# Side-chain swaps in a minibinder against a head-tail adaptor protein

The starting design was an 85-residue minibinder that laid four strands against its target, a head-tail adaptor protein from Alphaproteobacteria. Every structure and binding effect described here was computed, not measured.

Target sequence: MSGIAIGEMRERVTLQSPSRTPDGAGGAEVTWTSGATVWAKVEDRGGSERLAGERLAAGTKLRLTIRYRSGITTEMRVLWNARVLNIRAVGNPDGRKRFLVLDCEEET

Starting design: GDIEVDIEYDNGKIIMIRAMSKKKDKKEALDEMIEIVAKNLGMSVEEIKKKALEEMKKKPPSNNLELDVYLDKGDPDTIDIKLIN

The two are predicted to dock like this:
């Protein structure tokens, strides 16, 4: 477990799953259902200069580390401090089922 | 007491317990945390206490005491305990 410790997961995040309901016109309405709220480590993956001052980058990239759990997919998203983070990749960094790393991009 | 407890579940099984205390009496707080963890996991207080005391020896205490416990798939044989001081 390279560089990951339970004590570093200090942020509360809520996992959300998409739900698709037919709208009766041949399409589907997507709604988001909140699931578990968990502790996460949140890291800015766009480098430290993206956090400097008031400079904001479109599509802010964040890496979240959470306790391993089943059912996390790239169709899900994360709600953190009223910010919506789309999951782009899910990794299991040590090949063991201890932690998951979620590579996320903030929705603007 | 003033022990905050967060429990994370996956498929109805506990995968993490985080107990946090703002009590000034660290020994009393740790004793209460150990009891809470043991009760939630159905494990003996002695087993939890032994593991927690080993973690305490590794790091000096601070103003905040936190006991972090996690299990793989709720399996008590995989329990890992971290004490945050």

On the binder's first strand, Glu8 hydrogen-bonded to the backbone of target Trp39, while Tyr9, Asp10 and the adjoining Asn11 met the target loop at Arg69 and Ser70. On the second, Arg18 bonded to the backbone of target Ile6 and Met9. Binder Met16, Asp68 and Tyr70 surrounded target Ile6, and binder Glu66 and Asp80 formed salt bridges with target Arg10 and Arg98, respectively.

Each variant was compared with the parent sequence, the best design at that point. All swaps were in the binder.

## 1. Tyr9Lys and Tyr70Met

Tyr9 made a backbone hydrogen bond to target Arg69, while Tyr70, on the third strand, lay against target Ile6, Arg67 and Arg98, hydrogen-bonding to the last. The pair was predicted to boost binding, and the variant became the parent sequence. Lys9 kept the backbone bond; Met70 gave up its hydrogen bond but reached target Phe99. Flexible methionine may fit this patch better, although neither swap was tested alone.

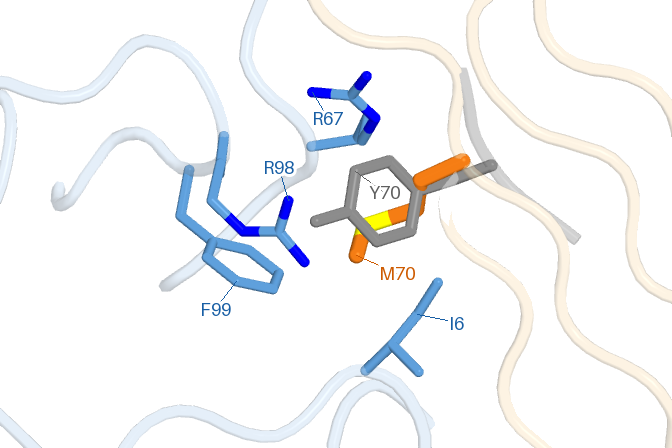
Tyr70Met, with the old side chain gray, the new one orange, and target Ile6, Arg67, Arg98 and Phe99 blue. In every panel, a dashed line is a polar contact in that particular model; some don't hold up in repeat predictions, and the text doesn't count them.

## 2. Ile15Glu

Ile15, on the second strand, rested against target Arg67 and made a backbone bond to it. Glutamate was predicted to be tolerated, and the parent sequence stood. Glu15 kept the bond and formed a salt bridge with that arginine, but binder Met16 left target Ile6. The new charge pair may only have offset the lost packing.

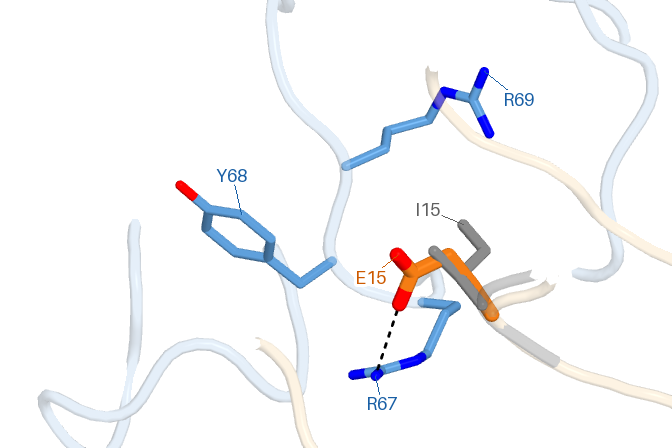
Ile15Glu beside target Arg67, Tyr68 and Arg69.

## 3. Glu8Ile and Met70Ile

Glu8 touched target Val38 besides bonding to target Trp39, and Met70 covered the patch around target Ile6 and Phe99. The modelled interface deteriorated severely, and the variant was dropped. No reliable binding arrangement emerged. An isoleucine side chain offers neither glutamate's hydrogen bonding nor methionine's reach, so either swap could have been responsible.

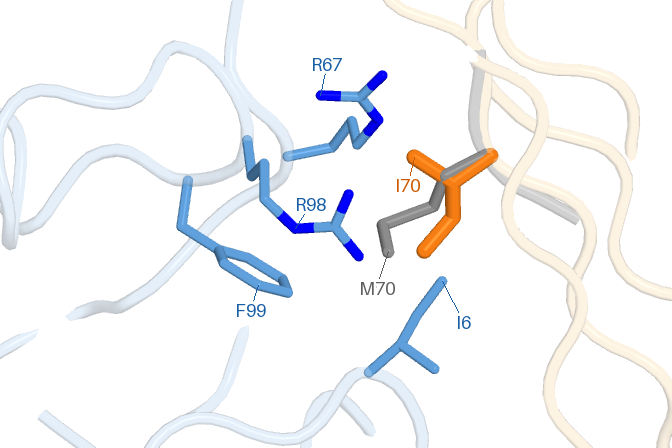
Met70Ile, overlaid on the parent's pose, with target Ile6, Arg67, Arg98 and Phe99.

## 4. Leu71Tyr

Leu71, on the third strand, met target Arg67 through a backbone hydrogen bond. Predicted binding was essentially unchanged by tyrosine, which was not retained. The bond persisted, presumably because it needs no particular side chain. Elsewhere, binder Asp6 gained contact with target Trp39, while binder Met16 lost target Ile6.

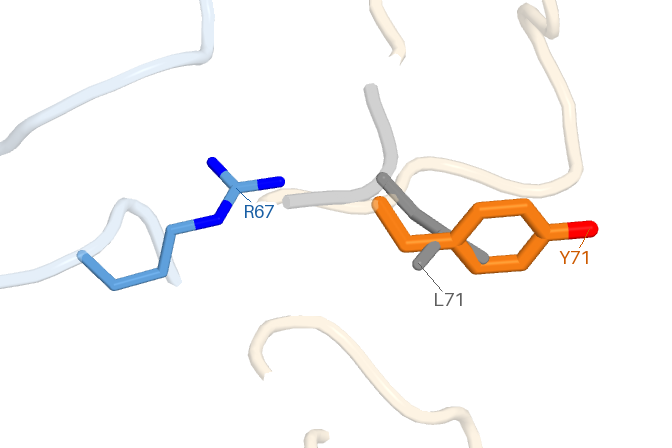
Leu71Tyr next to target Arg67.

## 5. Arg18Phe and Leu71Ile

Arg18 bonded to the target backbone and leaned on target Trp39; Leu71 bonded to target Arg67. Together the swaps were predicted to be highly damaging and were discarded. The binder could not be placed with confidence. Phenylalanine's ring cannot donate arginine's hydrogen bonds, a plausible cause that this pair did not isolate.

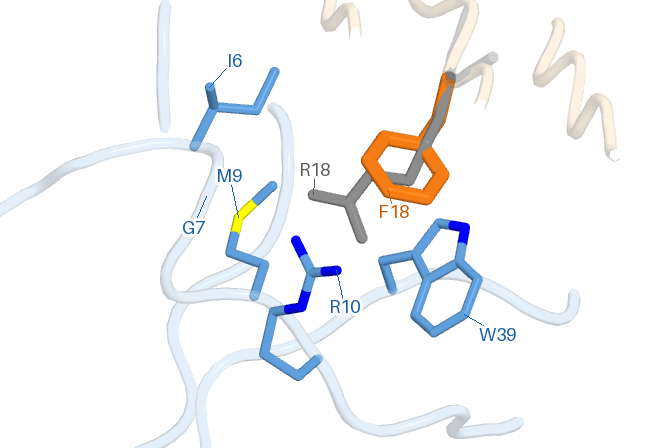
Arg18Phe, overlaid on the parent's pose, with target Ile6, Met9, Arg10 and Trp39.

## 6. Glu8Tyr and Arg18Met

Glu8 and Arg18, on neighbouring strands, both contacted target Trp39 and both bonded to the target backbone. Replacing them was predicted to diminish binding greatly, so the parent sequence stayed. The model settled on no dependable orientation, perhaps because directional bonds that aligned the strands had been removed.

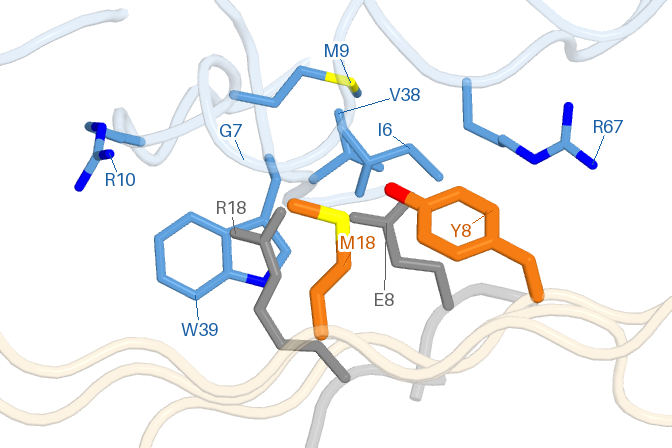
Arg18Met and Glu8Tyr near target Ile6, Met9, Val38 and Trp39.

## 7. Glu8Tyr and Leu71Arg

Glu8 sat against target Val38 and Trp39, and Leu71 beside target Arg67. The modelled interface deteriorated sharply, and neither swap was kept. No trustworthy contacts could be read. Loss of the glutamate, or a positive charge placed near a target arginine, might account for this.

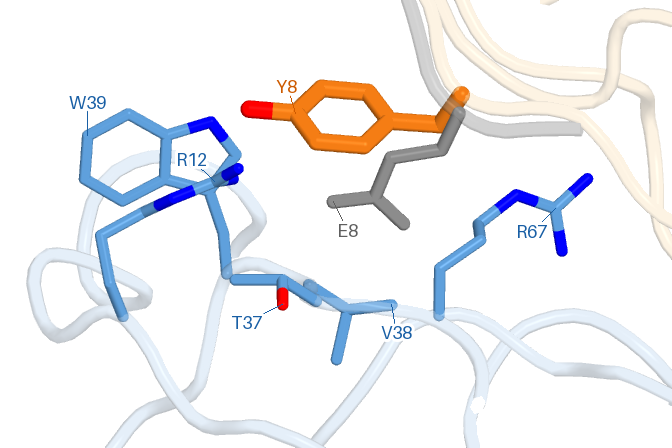
Glu8Tyr, overlaid on the parent's pose, with target Arg12, Val38, Trp39 and Arg67.

## 8. Asn11Glu and Ile15Phe

The loop residue Asn11 hydrogen-bonded to target Ser70, and Ile15 lay along target Arg67. This variant was predicted to be very damaging and was set aside. Both new residues only grazed their partners, binder Asp10 lost its bonds to target Ser70, and binder Met16 left target Arg67. A bulky ring or adjacent negative charges may have lifted this edge, despite added packing on target Trp39.

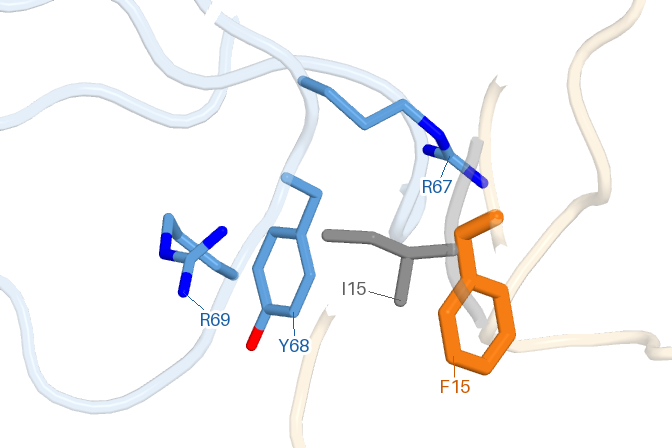
Ile15Phe with target Arg67, Tyr68 and Arg69.

## 9. Lys24Glu and Lys82Phe

Lys24 lay in a loop without lasting target contact, whereas Lys82, on the fourth strand, touched target Ile6. The combination was predicted to be advantageous and was carried forward. Glu24 remained uninvolved, and Phe82 touched the same isoleucine. An aromatic ring probably suits that nonpolar partner better than lysine, but the added negative charge could also favor this arginine-rich surface.

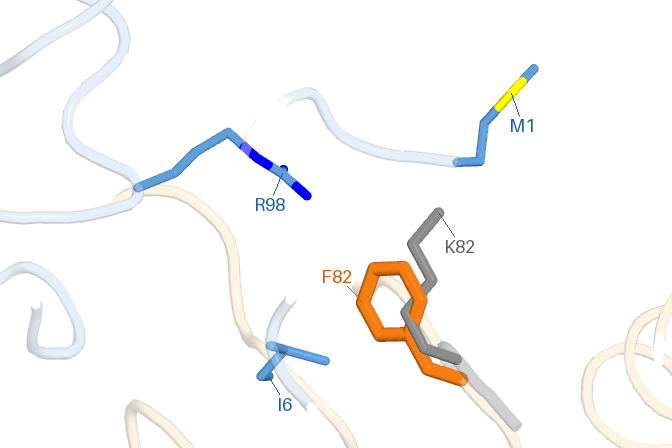
Lys82Phe with target Met1, Ile6 and Arg98.

## 10. Ile15Val and Asp68Asn

Ile15 contacted target Arg67, and Asp68, on the third strand, target Ile6. These swaps were predicted to diminish binding and were not adopted. The contacts stayed the same and do not explain the result; a smaller packing surface or the loss of a negative charge may have mattered.

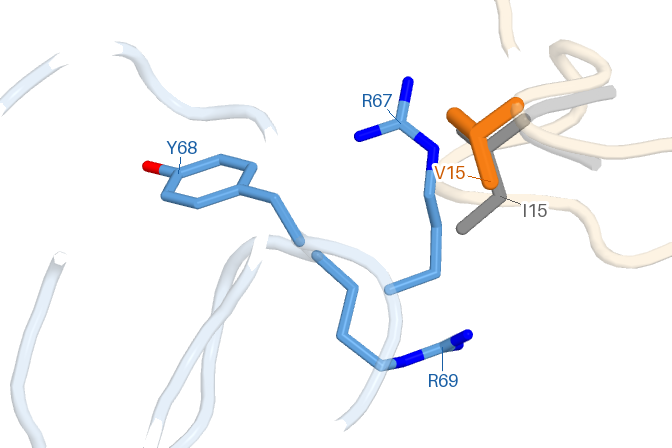
Ile15Val alongside target Arg67, Tyr68 and Arg69.

## 11. Asp6Tyr

In the parent sequence, Asp6 on the first strand rested against target Trp39. With tyrosine the modelled interface improved, giving a new parent sequence. Tyr6 touched both target Arg12 and Trp39, and binder Met16 also reached the tryptophan. The broad ring likely offers these flat side chains more packing surface than aspartate did.

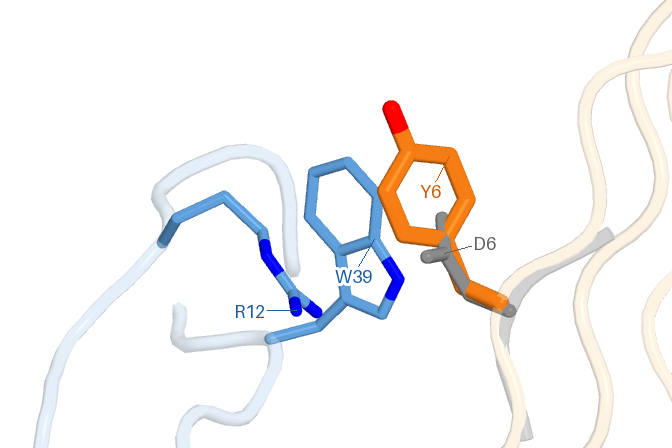
Asp6Tyr beside target Arg12 and Trp39.

## 12. Asp72Glu

Asp72, in a loop, formed a salt bridge with target Arg67. Lengthening it was predicted to be neutral, leaving the parent sequence in place. Glu72 paired instead with target Arg96 and Arg98 and, with binder Lys73, touched target Lys97, while binder Met16 lost target Met9. One set of contacts apparently replaced another of similar worth.

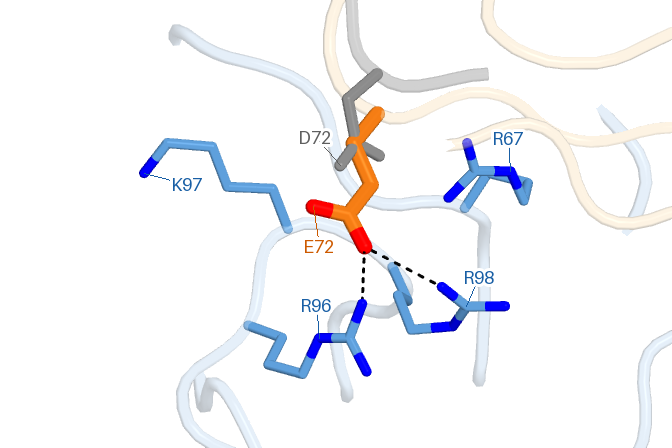
Asp72Glu among target Arg67, Arg96, Lys97 and Arg98.

## 13. Met70Val and Leu71Phe

Met70 spanned target Ile6, Arg67, Arg98 and Phe99, and Leu71 bonded to target Arg67. The modelled interface deteriorated, and the swaps were dropped. Phe71 kept the backbone bond, but Val70 fell short of target Arg98 and Phe99, and binder Ile15 and Met16 lost packing. Since a ring at position 71 had been tolerated, the short valine was the likelier cause.

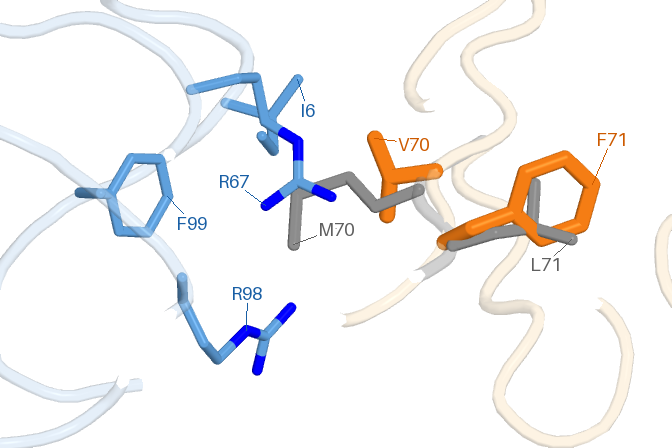
Met70Val and Leu71Phe with target Ile6, Arg67, Arg98 and Phe99.

## 14. Glu8Val and Leu71Asp

Glu8 engaged target Val38 and Trp39, and Leu71 target Arg67. Binding was predicted to diminish steeply, and the parent sequence was kept. The binder's placement became uncertain, as in the earlier variants lacking Glu8. That pattern suggested a role for its hydrogen bond, though a second swap accompanied each case.

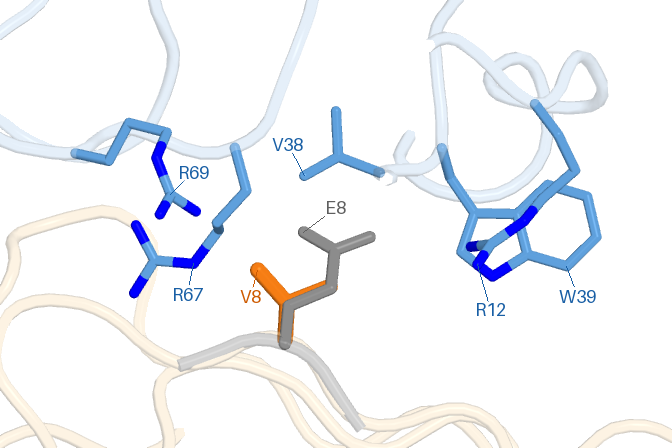
Glu8Val, overlaid on the parent's pose, with target Val38, Trp39, Arg67 and Arg69.

## 15. Asp68Met and Met70Asp

Both residues touched target Ile6, with Met70 extending to target Phe99. Exchanging them was predicted to be severely damaging, and the variant was rejected. Asp70 formed salt bridges with target Arg67 and Arg98 but abandoned both nonpolar partners. Met68 still touched target Ile6, yet binder Met16 and Arg18 lost hold of it. Charge pairing seemingly could not replace hydrophobic packing here.

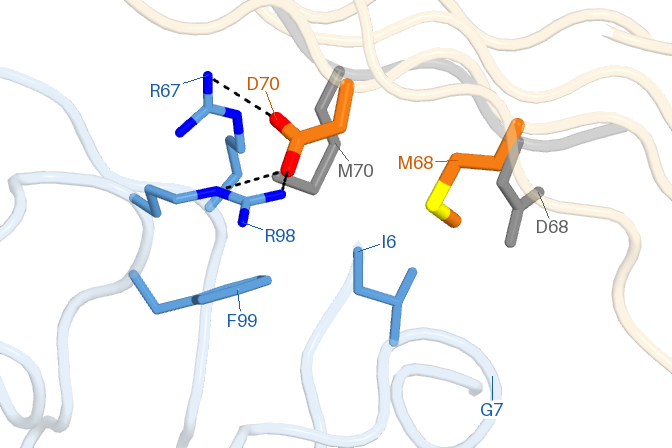
Met70Asp and Asp68Met with target Ile6, Arg67, Arg98 and Phe99.

## 16. Arg18Leu and Asp68Pro

Arg18 bonded to the backbone of target Ile6 and Met9, and Asp68 lay against target Ile6. The modelled interface deteriorated drastically, so neither swap survived. No convincing complex was obtained. Leucine lacks arginine's hydrogen-bond donors and proline tends to disrupt strands; either might have sufficed.

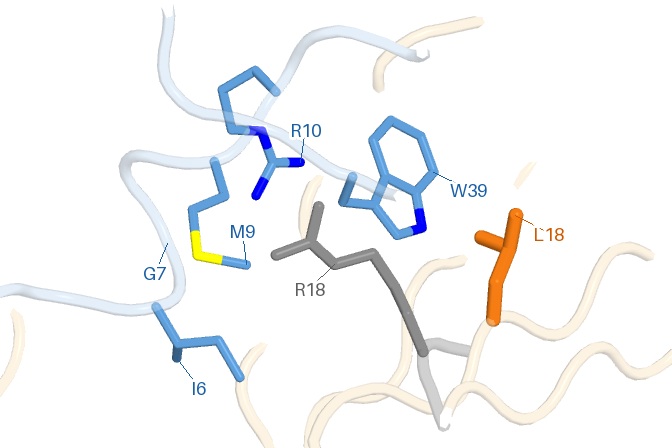
Arg18Leu, overlaid on the parent's pose, with target Ile6, Met9, Arg10 and Trp39.

## 17. Arg18Phe

Besides its bonds to the target backbone, Arg18 touched target Trp39 and sat near the like charge of target Arg10. Phenylalanine alone was predicted to be highly damaging and was not kept. The binder had no well-defined position, showing that this single swap was enough. Arginine's hydrogen bonds probably outweighed any repulsion.

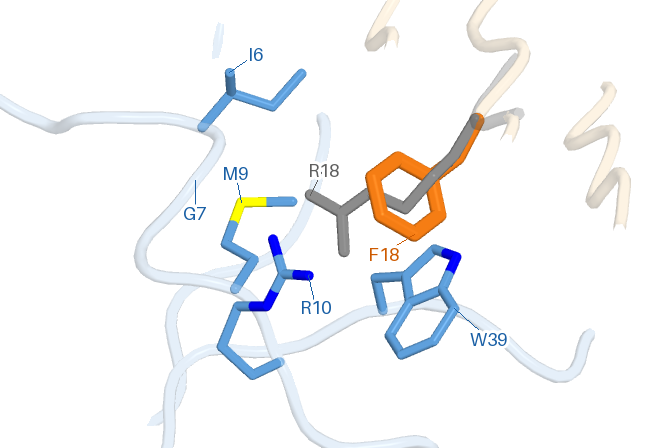
Arg18Phe, superimposed on the parent's pose, near target Ile6, Met9, Arg10 and Trp39.

## 18. Lys9Arg and Glu66Asp

Lys9 made a backbone bond to target Arg69, and Glu66, on the third strand, paired with target Arg10. The swaps were predicted to diminish binding and were left out. Arg9 kept its bond, but Asp66 lost steady contact, and the bridge from binder Asp72 to target Arg67 disappeared. Aspartate was probably too short, although Arg9 may have contributed.

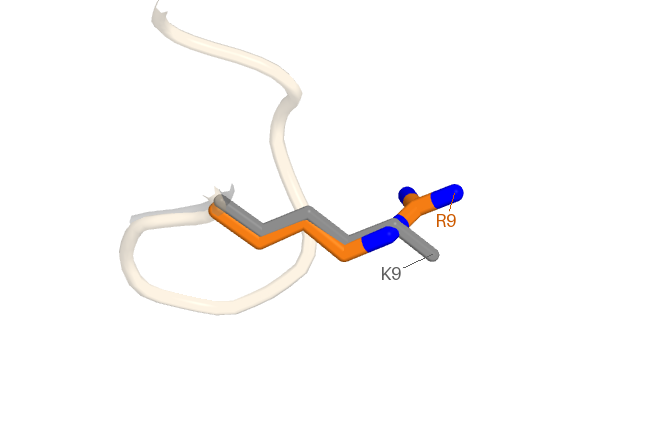
Lys9Arg, with no target residue near enough to be drawn.

## The best design and what the target favors

The best design was variant 11, carrying Asp6Tyr, Tyr9Lys, Lys24Glu, Tyr70Met and Lys82Phe. Its interface was modelled with confidence and was predicted to be far better than that of the starting design.

Final sequence: GDIEVYIEKDNGKIIMIRAMSKKEDKKEALDEMIEIVAKNLGMSVEEIKKKALEEMKKKPPSNNLELDVMLDKGDPDTIDIFLIN

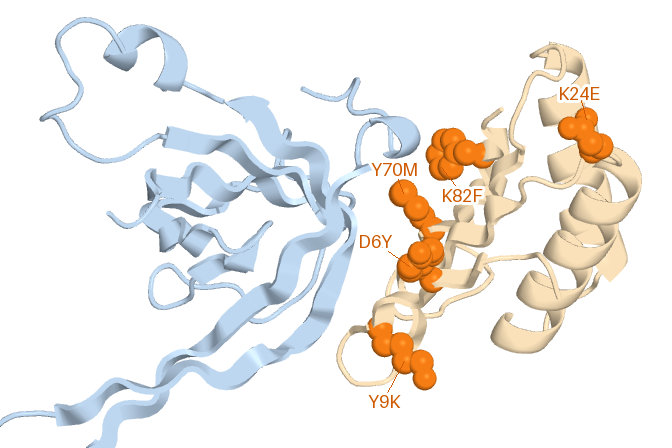
The final complex, with the target pale blue, the binder pale orange, and side chains differing from the start as orange spheres.

The predictions favor a binder that combines hydrogen bonds to the target backbone with nonpolar cover for target Ile6 and Trp39. Binder Arg18 was the best-supported anchor, with Glu8 implicated only through paired swaps. For packing, they favor an aromatic ring at binder position 6 and, less certainly, a long, flexible hydrophobic side chain at 70 and a ring at 82, alongside Met16. Around these, binder Asp10 and Asn11 held target Ser70, and acidic side chains at 66, 72 and 80 met target arginines, with glutamate's length apparently needed at 66.

Binder positions 15, 71 and 72 accepted glutamate, tyrosine and glutamate, respectively, without gain. The predictions argue against nonpolar or aromatic replacements for Arg18 or Glu8, short or branched residues at 70, and disturbing the binder's edge along target Arg67 to Ser70.